User: The target is a tautomerase from Pseudomonadota, possibly one domain of it, and the binder is a nanobody.

Target: MFKMMDCRVKPGNDNGRSTTSRERRMPEITVSMAEGRTDEQKAGMMRDITQALVKNLGVDADAVVIQINEAPLRHKMKGGKTFVERAAAAKK

Starting nanobody: EVQLVESGGGLVQPGGSLTLSCAASGFTTDILMMAWYRQAPGKKRELVAYILQNGSPYYMKSVKGRFTISRDNAKNSVYLQMNSLRAEDTAVYYCAASYYDYLDFYWGQGTLVTVSS

Backbone model:
């Protein structure tokens, strides 16, 4: 299972003009993973990631947005084989 | 030490039913996939079914509708209910398990299933 995080934080825009944006800079985290873990585990993971950002970046927990992108095993590939094909080819 | 122990193999008539069980021990983290493979004499081992931690099953075409895989996460156990058995289901059945790395399968010793009149 491969785990990937893409954390983006956009600085506020201050070009010397009145801004019309009240956009709060929000850490956005995407977790890419294969299907198969429980909803409880995934929620726990997202809570722990939220707390890690609060602790280390000093952001408000409410500003942290996290999304999980799950792929079916038939839609993840490594080395030219889907994860289903890799399971089928498993050897002792 | 990681161990997987199969049980429930035996001799059964065509059209009959059999339940295989496998208990896993020695894993230090949650098991993502538990699976059953089979190998008939002189044949390549083939995947029969797998089941993910959330209970999602997957079946190879030849057994779908006849076999049911299930797991008990609290016991680290996986089961294969085999119904409407046919002579071509005769094989040694192996339990297998993997967590985050699908290349790191752990294997049981196998249990023989014979479907014969």
């Amino acid at each position: 299972m491969f785990k990937m995080m893409d954390c983006r934080v956009k600085p506020g825009n201050d070009n010397g003009r009145s801004t019309t944006s009240r956009e709060r800079r929000m850490p956005e985290i995407t977790v890419s993973m294969a299907e198969g873990r429980t909803d409880e585990q995934k929620a726990g993971m997202m809570r722990d990631i939220t707390q890690a950002l609060v602790k280390n970046l000093g952001v408000d927990a409410d500003a942290v947005v996290i999304q999980i992108n799950e792929a079916p095993l038939r839609h993840k590939m490594k080395g030219g084989k889907t994860f289903v094909e890799r399971a089928a080819a498993a050897k002792k | 030490e990681v161990q997987l122990v199969e049980s429930g193999g035996g001799l059964v008539q065509p059209g009959g039913s059999l339940t295989l069980s496998c208990a896993a021990s020695g894993f230090t983290t949650d098991i993502l996939m538990m699976a059953w493979y089979r190998q008939a004499p002189g044949k390549k081992r083939e995947l029969v079914a797998y089941i993910l931690q959330n209970g999602s099953p997957y079946y190879m075409k030849s057994v779908k509708g006849r076999f049911t895989i299930s797991r008990d996460n609290a016991k680290n156990s996986v089961y294969l209910q085999m119904n409407s058995l046919r002579a071509e289901d005769t094989a040694v059945y192996y339990c297998a398990a993997s967590y985050y790395d699908y290349l790191d399968f752990y294997w049981g010793q196998g249990t023989l299933v014979t479907v014969s009149s």

Where is the site?

Reply: It spans the target's A34 to T38 stretch, nearby helical Q41, loop residues L73, K76 and K78, and a helix from F83 to A88 with the tail beyond it. All structures here, and all verdicts on whether binding rises, falls or holds, are computed rather than measured. Numbering is sequential along each chain, not an antibody scheme.

User: The starting nanobody is the current lead. What happens with the substitutions L52I and D101N?

Reply: In CDR2, L52 rests against target E35, G36 and L73, while D101 in CDR3 grazes target M1. The pair is strongly disfavored by the calculation. No reliable complex emerges, so contacts cannot show which change is responsible.

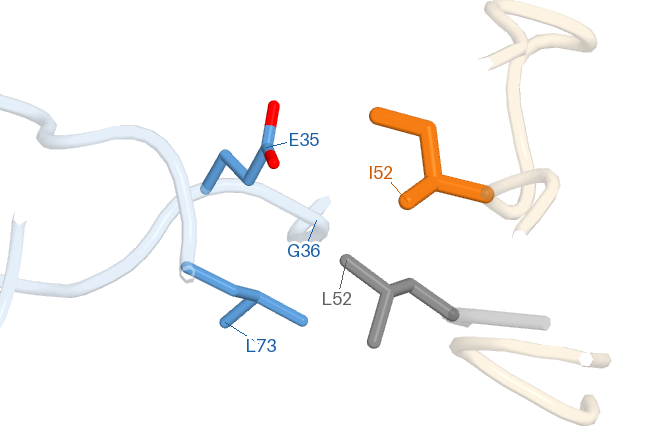
L52I is shown with the old side chain in gray, the new one in orange, and target E35, G36 and L73 in blue. These views use one predicted model apiece and draw its polar contacts as dashes; only those that persist from model to model count as bonds in the text.

User: What about L32S with Y100F?

Reply: L32 in CDR1 covers target G36 and R37, and Y100 in CDR3 touches target M1. Predicted affinity is much lower. The nanobody's placement becomes uncertain, leaving lost cover from the small serine as only a possible cause.

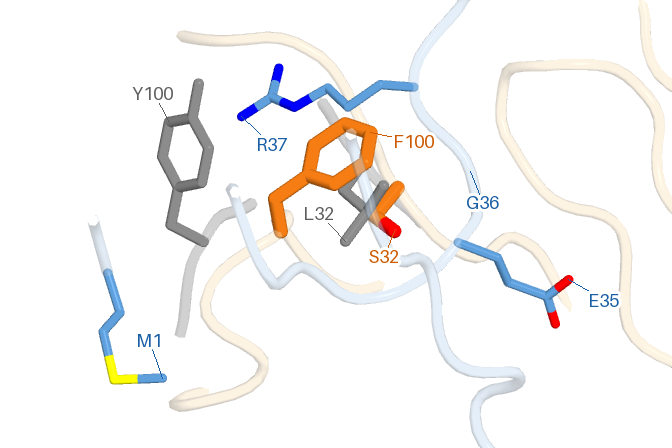
Y100F and L32S appear with target M1, E35, G36 and R37.

User: And Y50R with Y100Q?

Reply: Y50 in CDR2 leans on target L73, and binder Y100 on target M1. This step is predicted to be very harmful. There is no dependable pose to inspect, though a charged arginine may be a poor partner for a nonpolar leucine.

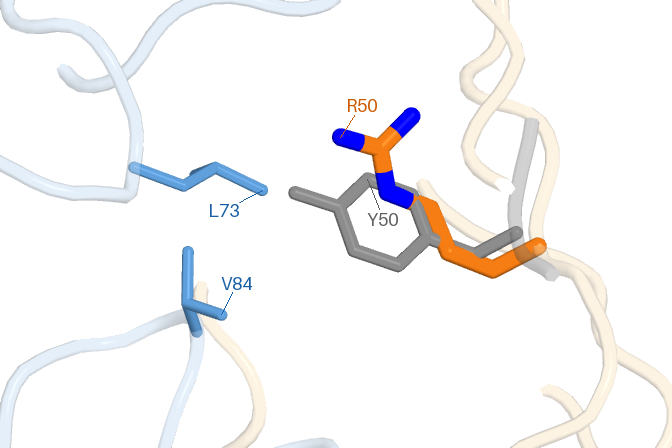
Y50R is drawn beside target L73 and V84.

User: How do L52A and L103F fare?

Reply: Binder L52 spans target E35, G36 and L73, while L103 in CDR3 only brushes target K78 and R86. The predicted effect is negative. Phenylalanine settles against target R86 and A87, but alanine reaches only G36, and binder M33, L47 and W107 each lose some packing. Those losses probably outweigh the gain.

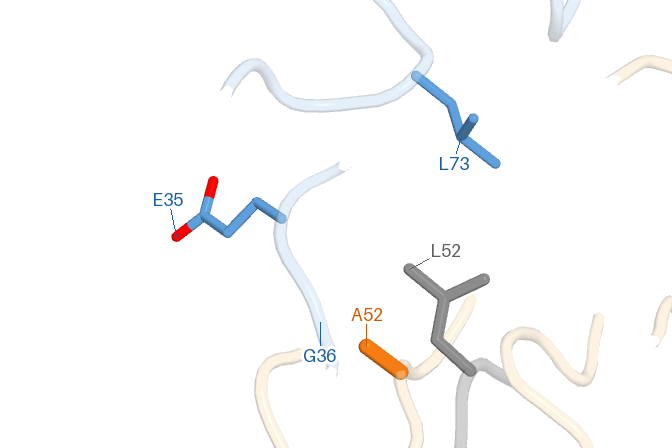
L52A is shown with target E35, G36 and L73.

User: What do D30S and D101E do?

Reply: D30 in CDR1 hydrogen-bonds to target Q41, and binder D101 hardly reaches target M1. The calculation favors this pair, which becomes the current lead. Serine bonds to both R37 and Q41 of the target. Glutamate lies against target M1, A34 and F83 and forms a salt bridge with K76. Its extra methylene plausibly brings the charge within reach of that lysine, although either substitution could contribute.

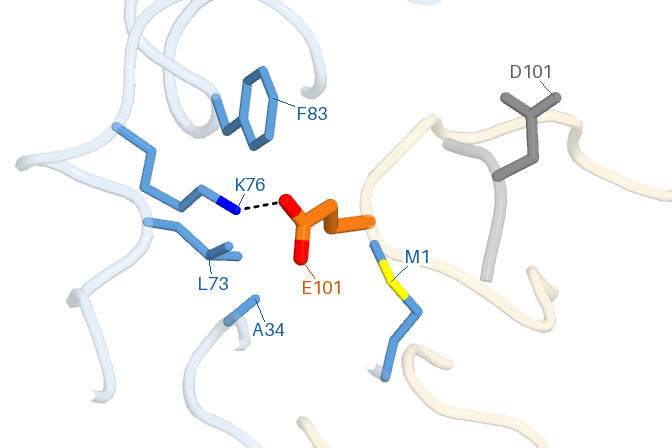
D101E is shown with target M1, A34, L73, K76 and F83, with the old binder laid onto the new pose.

User: From that lead, what about S30Q and Q53G?

Reply: Binder S30 and CDR2's Q53 both hydrogen-bond to target R37 and Q41, and Q53 also pairs backbone to backbone with target G36. Predicted affinity falls sharply. Glycine keeps only the backbone bond, the new glutamine bonds only to target Q41, and binder E101 loses its salt bridge. A thinner polar network is the likely cost.

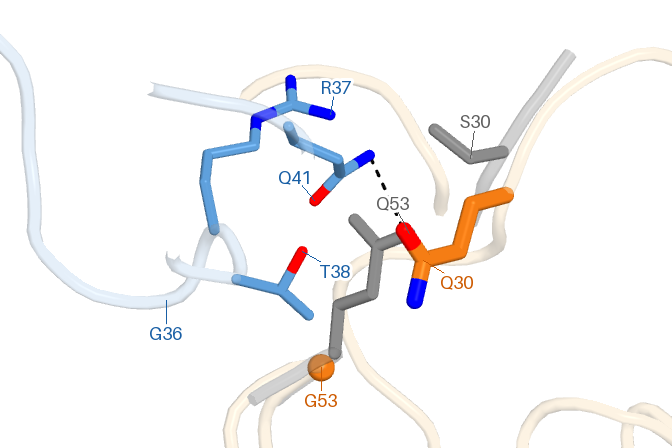
Q53G and S30Q appear with target G36, R37, T38 and Q41.

User: Suppose the step is Q53T with Y99W?

Reply: Binder Q53 bonds to target G36, R37 and Q41, while Y99 in CDR3 uses its backbone to bond to target R37. The pair is predicted to be harmful. Both backbone bonds survive, and threonine touches target T38, but the glutamine's bonds to R37 and Q41 vanish. Threonine may be too short to replace them.

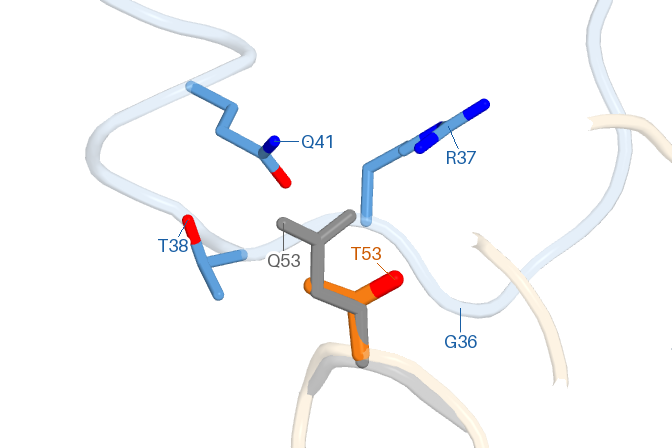
Q53T is drawn with target G36, R37, T38 and Q41.

User: What follows from Y100T and Y102R?

Reply: Both CDR3 tyrosines touch target M1, and Y102 also meets target F83. The changes are predicted to be harmless but no real help, so the current lead stays. Threonine grazes target R37, and arginine sits near the like-charged target K78. Apparently neither ring is essential.

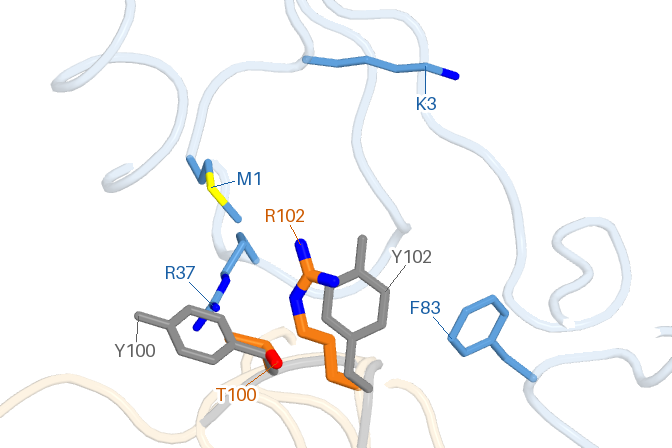
Y102R and Y100T are shown with target M1, K3, R37 and F83.

User: And N54L with L103V?

Reply: N54 in CDR2 sits against target G36 and shares a backbone hydrogen bond with it. In the current lead, binder L103 contacts target R86 and A87. The predicted effect is strongly negative, with no trustworthy pose. Asparagine may support a turn that leucine cannot, or valine may fall short of the helix.

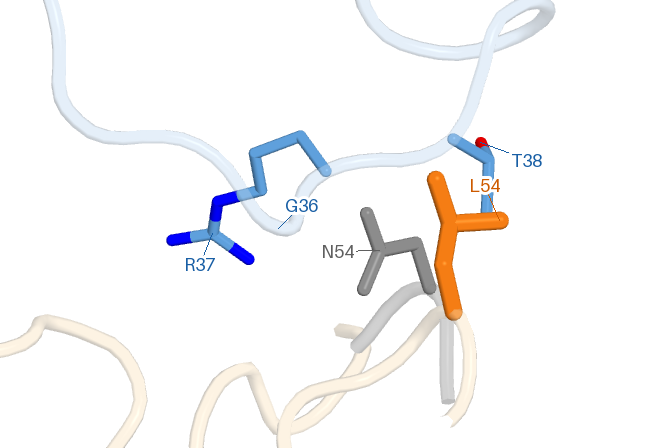
N54L appears beside target G36, R37 and T38.

User: How about E101S and F105L?

Reply: Binder E101 pairs with target K76 and touches M1, A34 and F83, while F105 in CDR3 rests on target A90. Predicted affinity is lower. Leucine still reaches A90, but serine makes no lasting contact, which suggests that the glutamate's reach and charge matter.

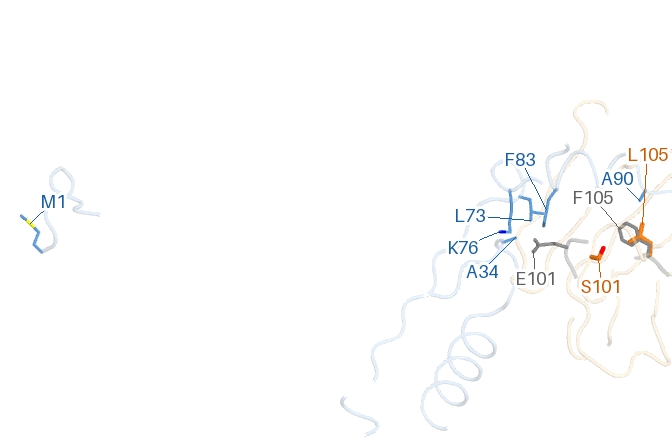
E101S and F105L are drawn with target M1, A34, L73, K76, F83 and A90.

User: What does I31R with F105W give?

Reply: I31 in CDR1 skims target R37, and binder F105 contacts target A90. The calculation heavily disfavors this step. Tryptophan adds contact with target A87, while arginine only brushes R37 and Q41. Binder S30 loses its hydrogen bonds and binder L32 leaves target G36, so a disturbed CDR1 may be the cause.

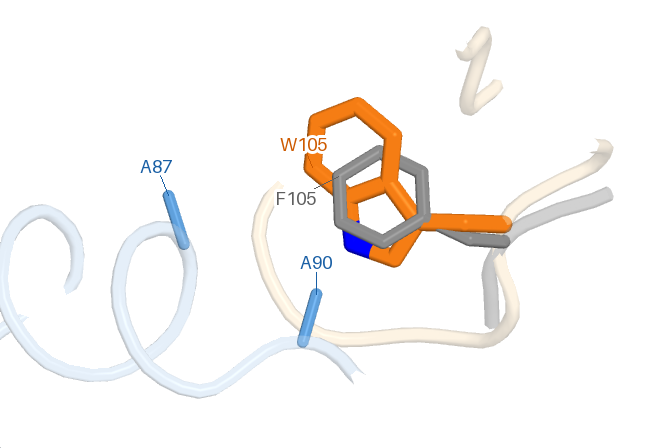
F105W is shown with target A87 and A90.

User: What if S30E comes with Y100E?

Reply: Binder S30 bonds to target R37 and Q41, and binder Y100 lies against target M1. Here the predicted effect is negative. Binder E30 makes only a backbone bond to target R37, which E100 scarcely touches. Neither acid forms a salt bridge, so perhaps nothing repays the serine's lost bonds.

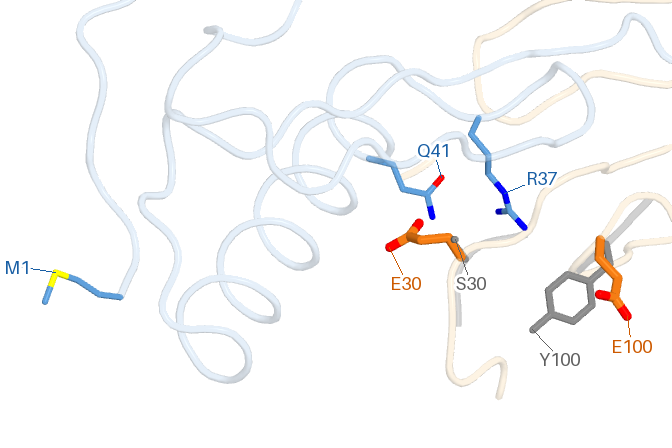
S30E and Y100E appear with target M1, R37 and Q41.

User: And S30L with L52Y?

Reply: The serine bonds to target R37 and Q41, and the leucine covers target E35, G36 and L73. This combination is disfavored by the calculation. Tyrosine keeps that packing and adds hydrogen bonds to target E35 and the L73 backbone, but binder L30 has only a backbone bond to target R37. Framework Y37 also trades its bond from target A87 to V84. The added bonds seem not to offset the serine's loss and this shift.

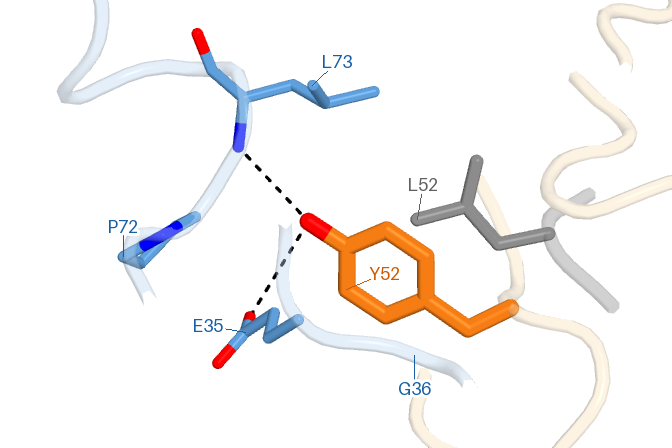
L52Y is drawn with target E35, G36, P72 and L73.

User: How do L32Q and Y102S compare?

Reply: Binder L32 lies over target G36 and R37, and binder Y102 against target M1 and F83. Predicted affinity is far lower. Glutamine retains only target R37, serine has no stable partner, and binder S30 loses target Q41. Since the Y102 ring was dispensable earlier, suspicion leans toward L32Q, though it is not isolated.

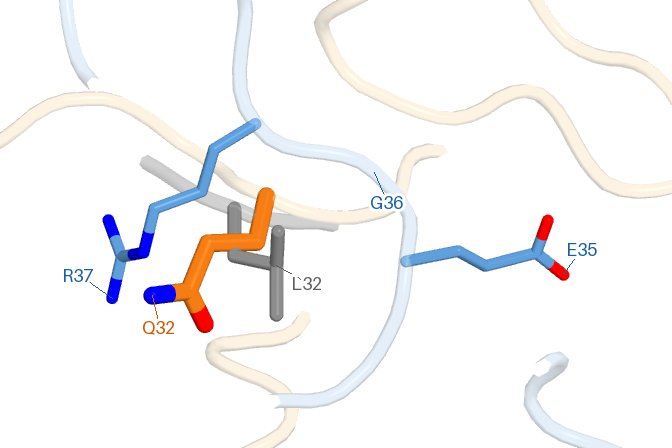
L32Q is shown beside target E35, G36 and R37.

User: What about I31L with L32Y?

Reply: Binder I31 grazes target R37, while its neighbor L32 covers target G36 and R37. Together the substitutions are predicted to be very harmful. Binder L31 makes a backbone bond to target R37, but the tyrosine finds no steady contact. Binder S30 loses its bonds, and binder Q53 its bond to target R37. Changing these neighbors together may reshape CDR1.

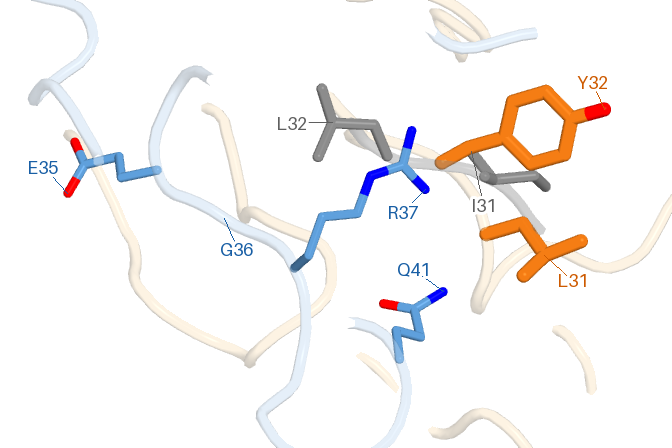
L32Y and I31L appear with target E35, G36, R37 and Q41.

User: And L52A with Y99Q?

Reply: Binder L52 contacts target E35, G36 and L73, and the backbone of binder Y99 bonds to target R37. The predicted effect is large and negative. Glutamine preserves that bond, but alanine again touches only G36, and framework Y37 shifts along the target helix. With both L52A variants faring poorly, lost leucine packing is a reasonable explanation.

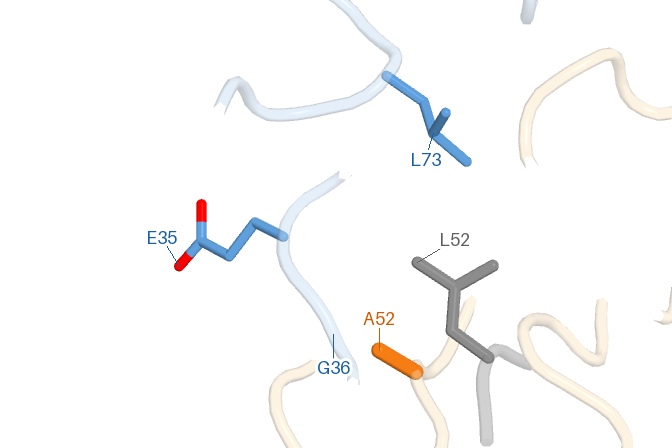
L52A is drawn with target E35, G36 and L73.

User: What happens with L32Y and F105H?

Reply: Binder L32 sits on target G36 and R37, and binder F105 on target A90. Predicted affinity is higher, making this the current lead. Histidine keeps the A90 contact. Tyrosine retains the leucine's packing and adds a hydrogen bond to the target E35 backbone, although binder S30 loses target R37. The contrast with the earlier L32Y step suggests that tyrosine fits when binder I31 is kept, but F105H may share the credit.

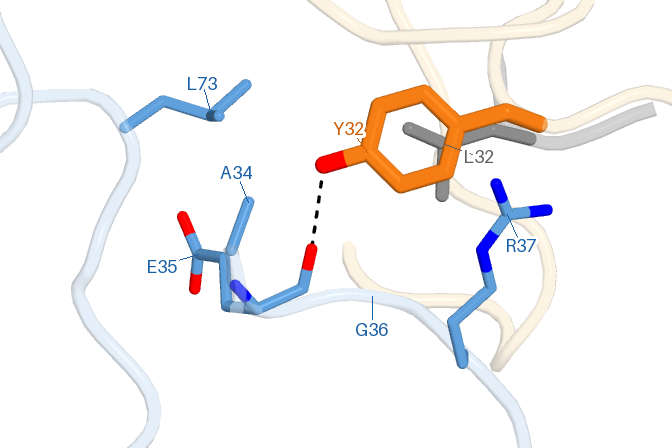
L32Y is shown with target A34, E35, G36, R37 and L73.

User: From there, how do Y100D and Y102D fare?

Reply: In this lead, binder Y100 just brushes target R37, and binder Y102 rests on target F83. The pair is predicted to be helpful and is carried forward. Binder D100 still hardly touches the target, whereas D102 forms a salt bridge with target K78. That pairing is the likelier source of the gain, though the substitutions come together and arginine near the same lysine brought no net penalty.

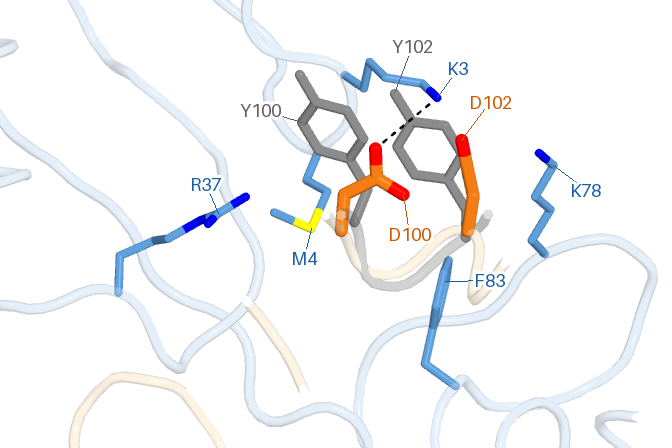
Y102D and Y100D appear with target K3, M4, R37, K78 and F83.

User: Which design is best overall?

Reply: The one carrying D30S, L32Y, Y100D, D101E, Y102D and F105H. The calculation favors it far above the start, and its interface is modelled with confidence.

Final nanobody: EVQLVESGGGLVQPGGSLTLSCAASGFTTSIYMMAWYRQAPGKKRELVAYILQNGSPYYMKSVKGRFTISRDNAKNSVYLQMNSLRAEDTAVYYCAASYDEDLDHYWGQGTLVTVSS

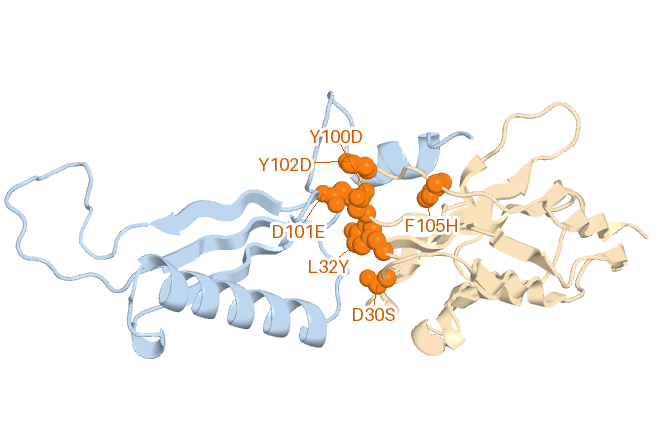
The whole final complex shows the target in pale blue and the binder in pale orange, with side chains that differ from the start as orange spheres.

User: What does this target want from a binder?

Reply: Around target E35 to Q41, the predictions favor close packing with well-placed hydrogen bonds. On the binder, that means a small polar S30, Y32 beside an unchanged I31, leucine at 52, a glutamine's reach at 53, and N54 against target G36.

They also favor acids that reach the target's lysines: binder E101 for K76 and binder D102 for K78. The target's helix and tail take mostly nonpolar or aromatic side chains, supplied by binder M33, Y37, L47, Y50, Y58, L103 and W107.

Because the substitutions come in pairs, single-position rules remain inferences. Still, the predictions argue against shrinking binder positions 52, 53 or 101, replacing I31, or putting a long side chain at 30. An added contact is not expected to help when it costs the hydrogen-bond network around target R37 and Q41.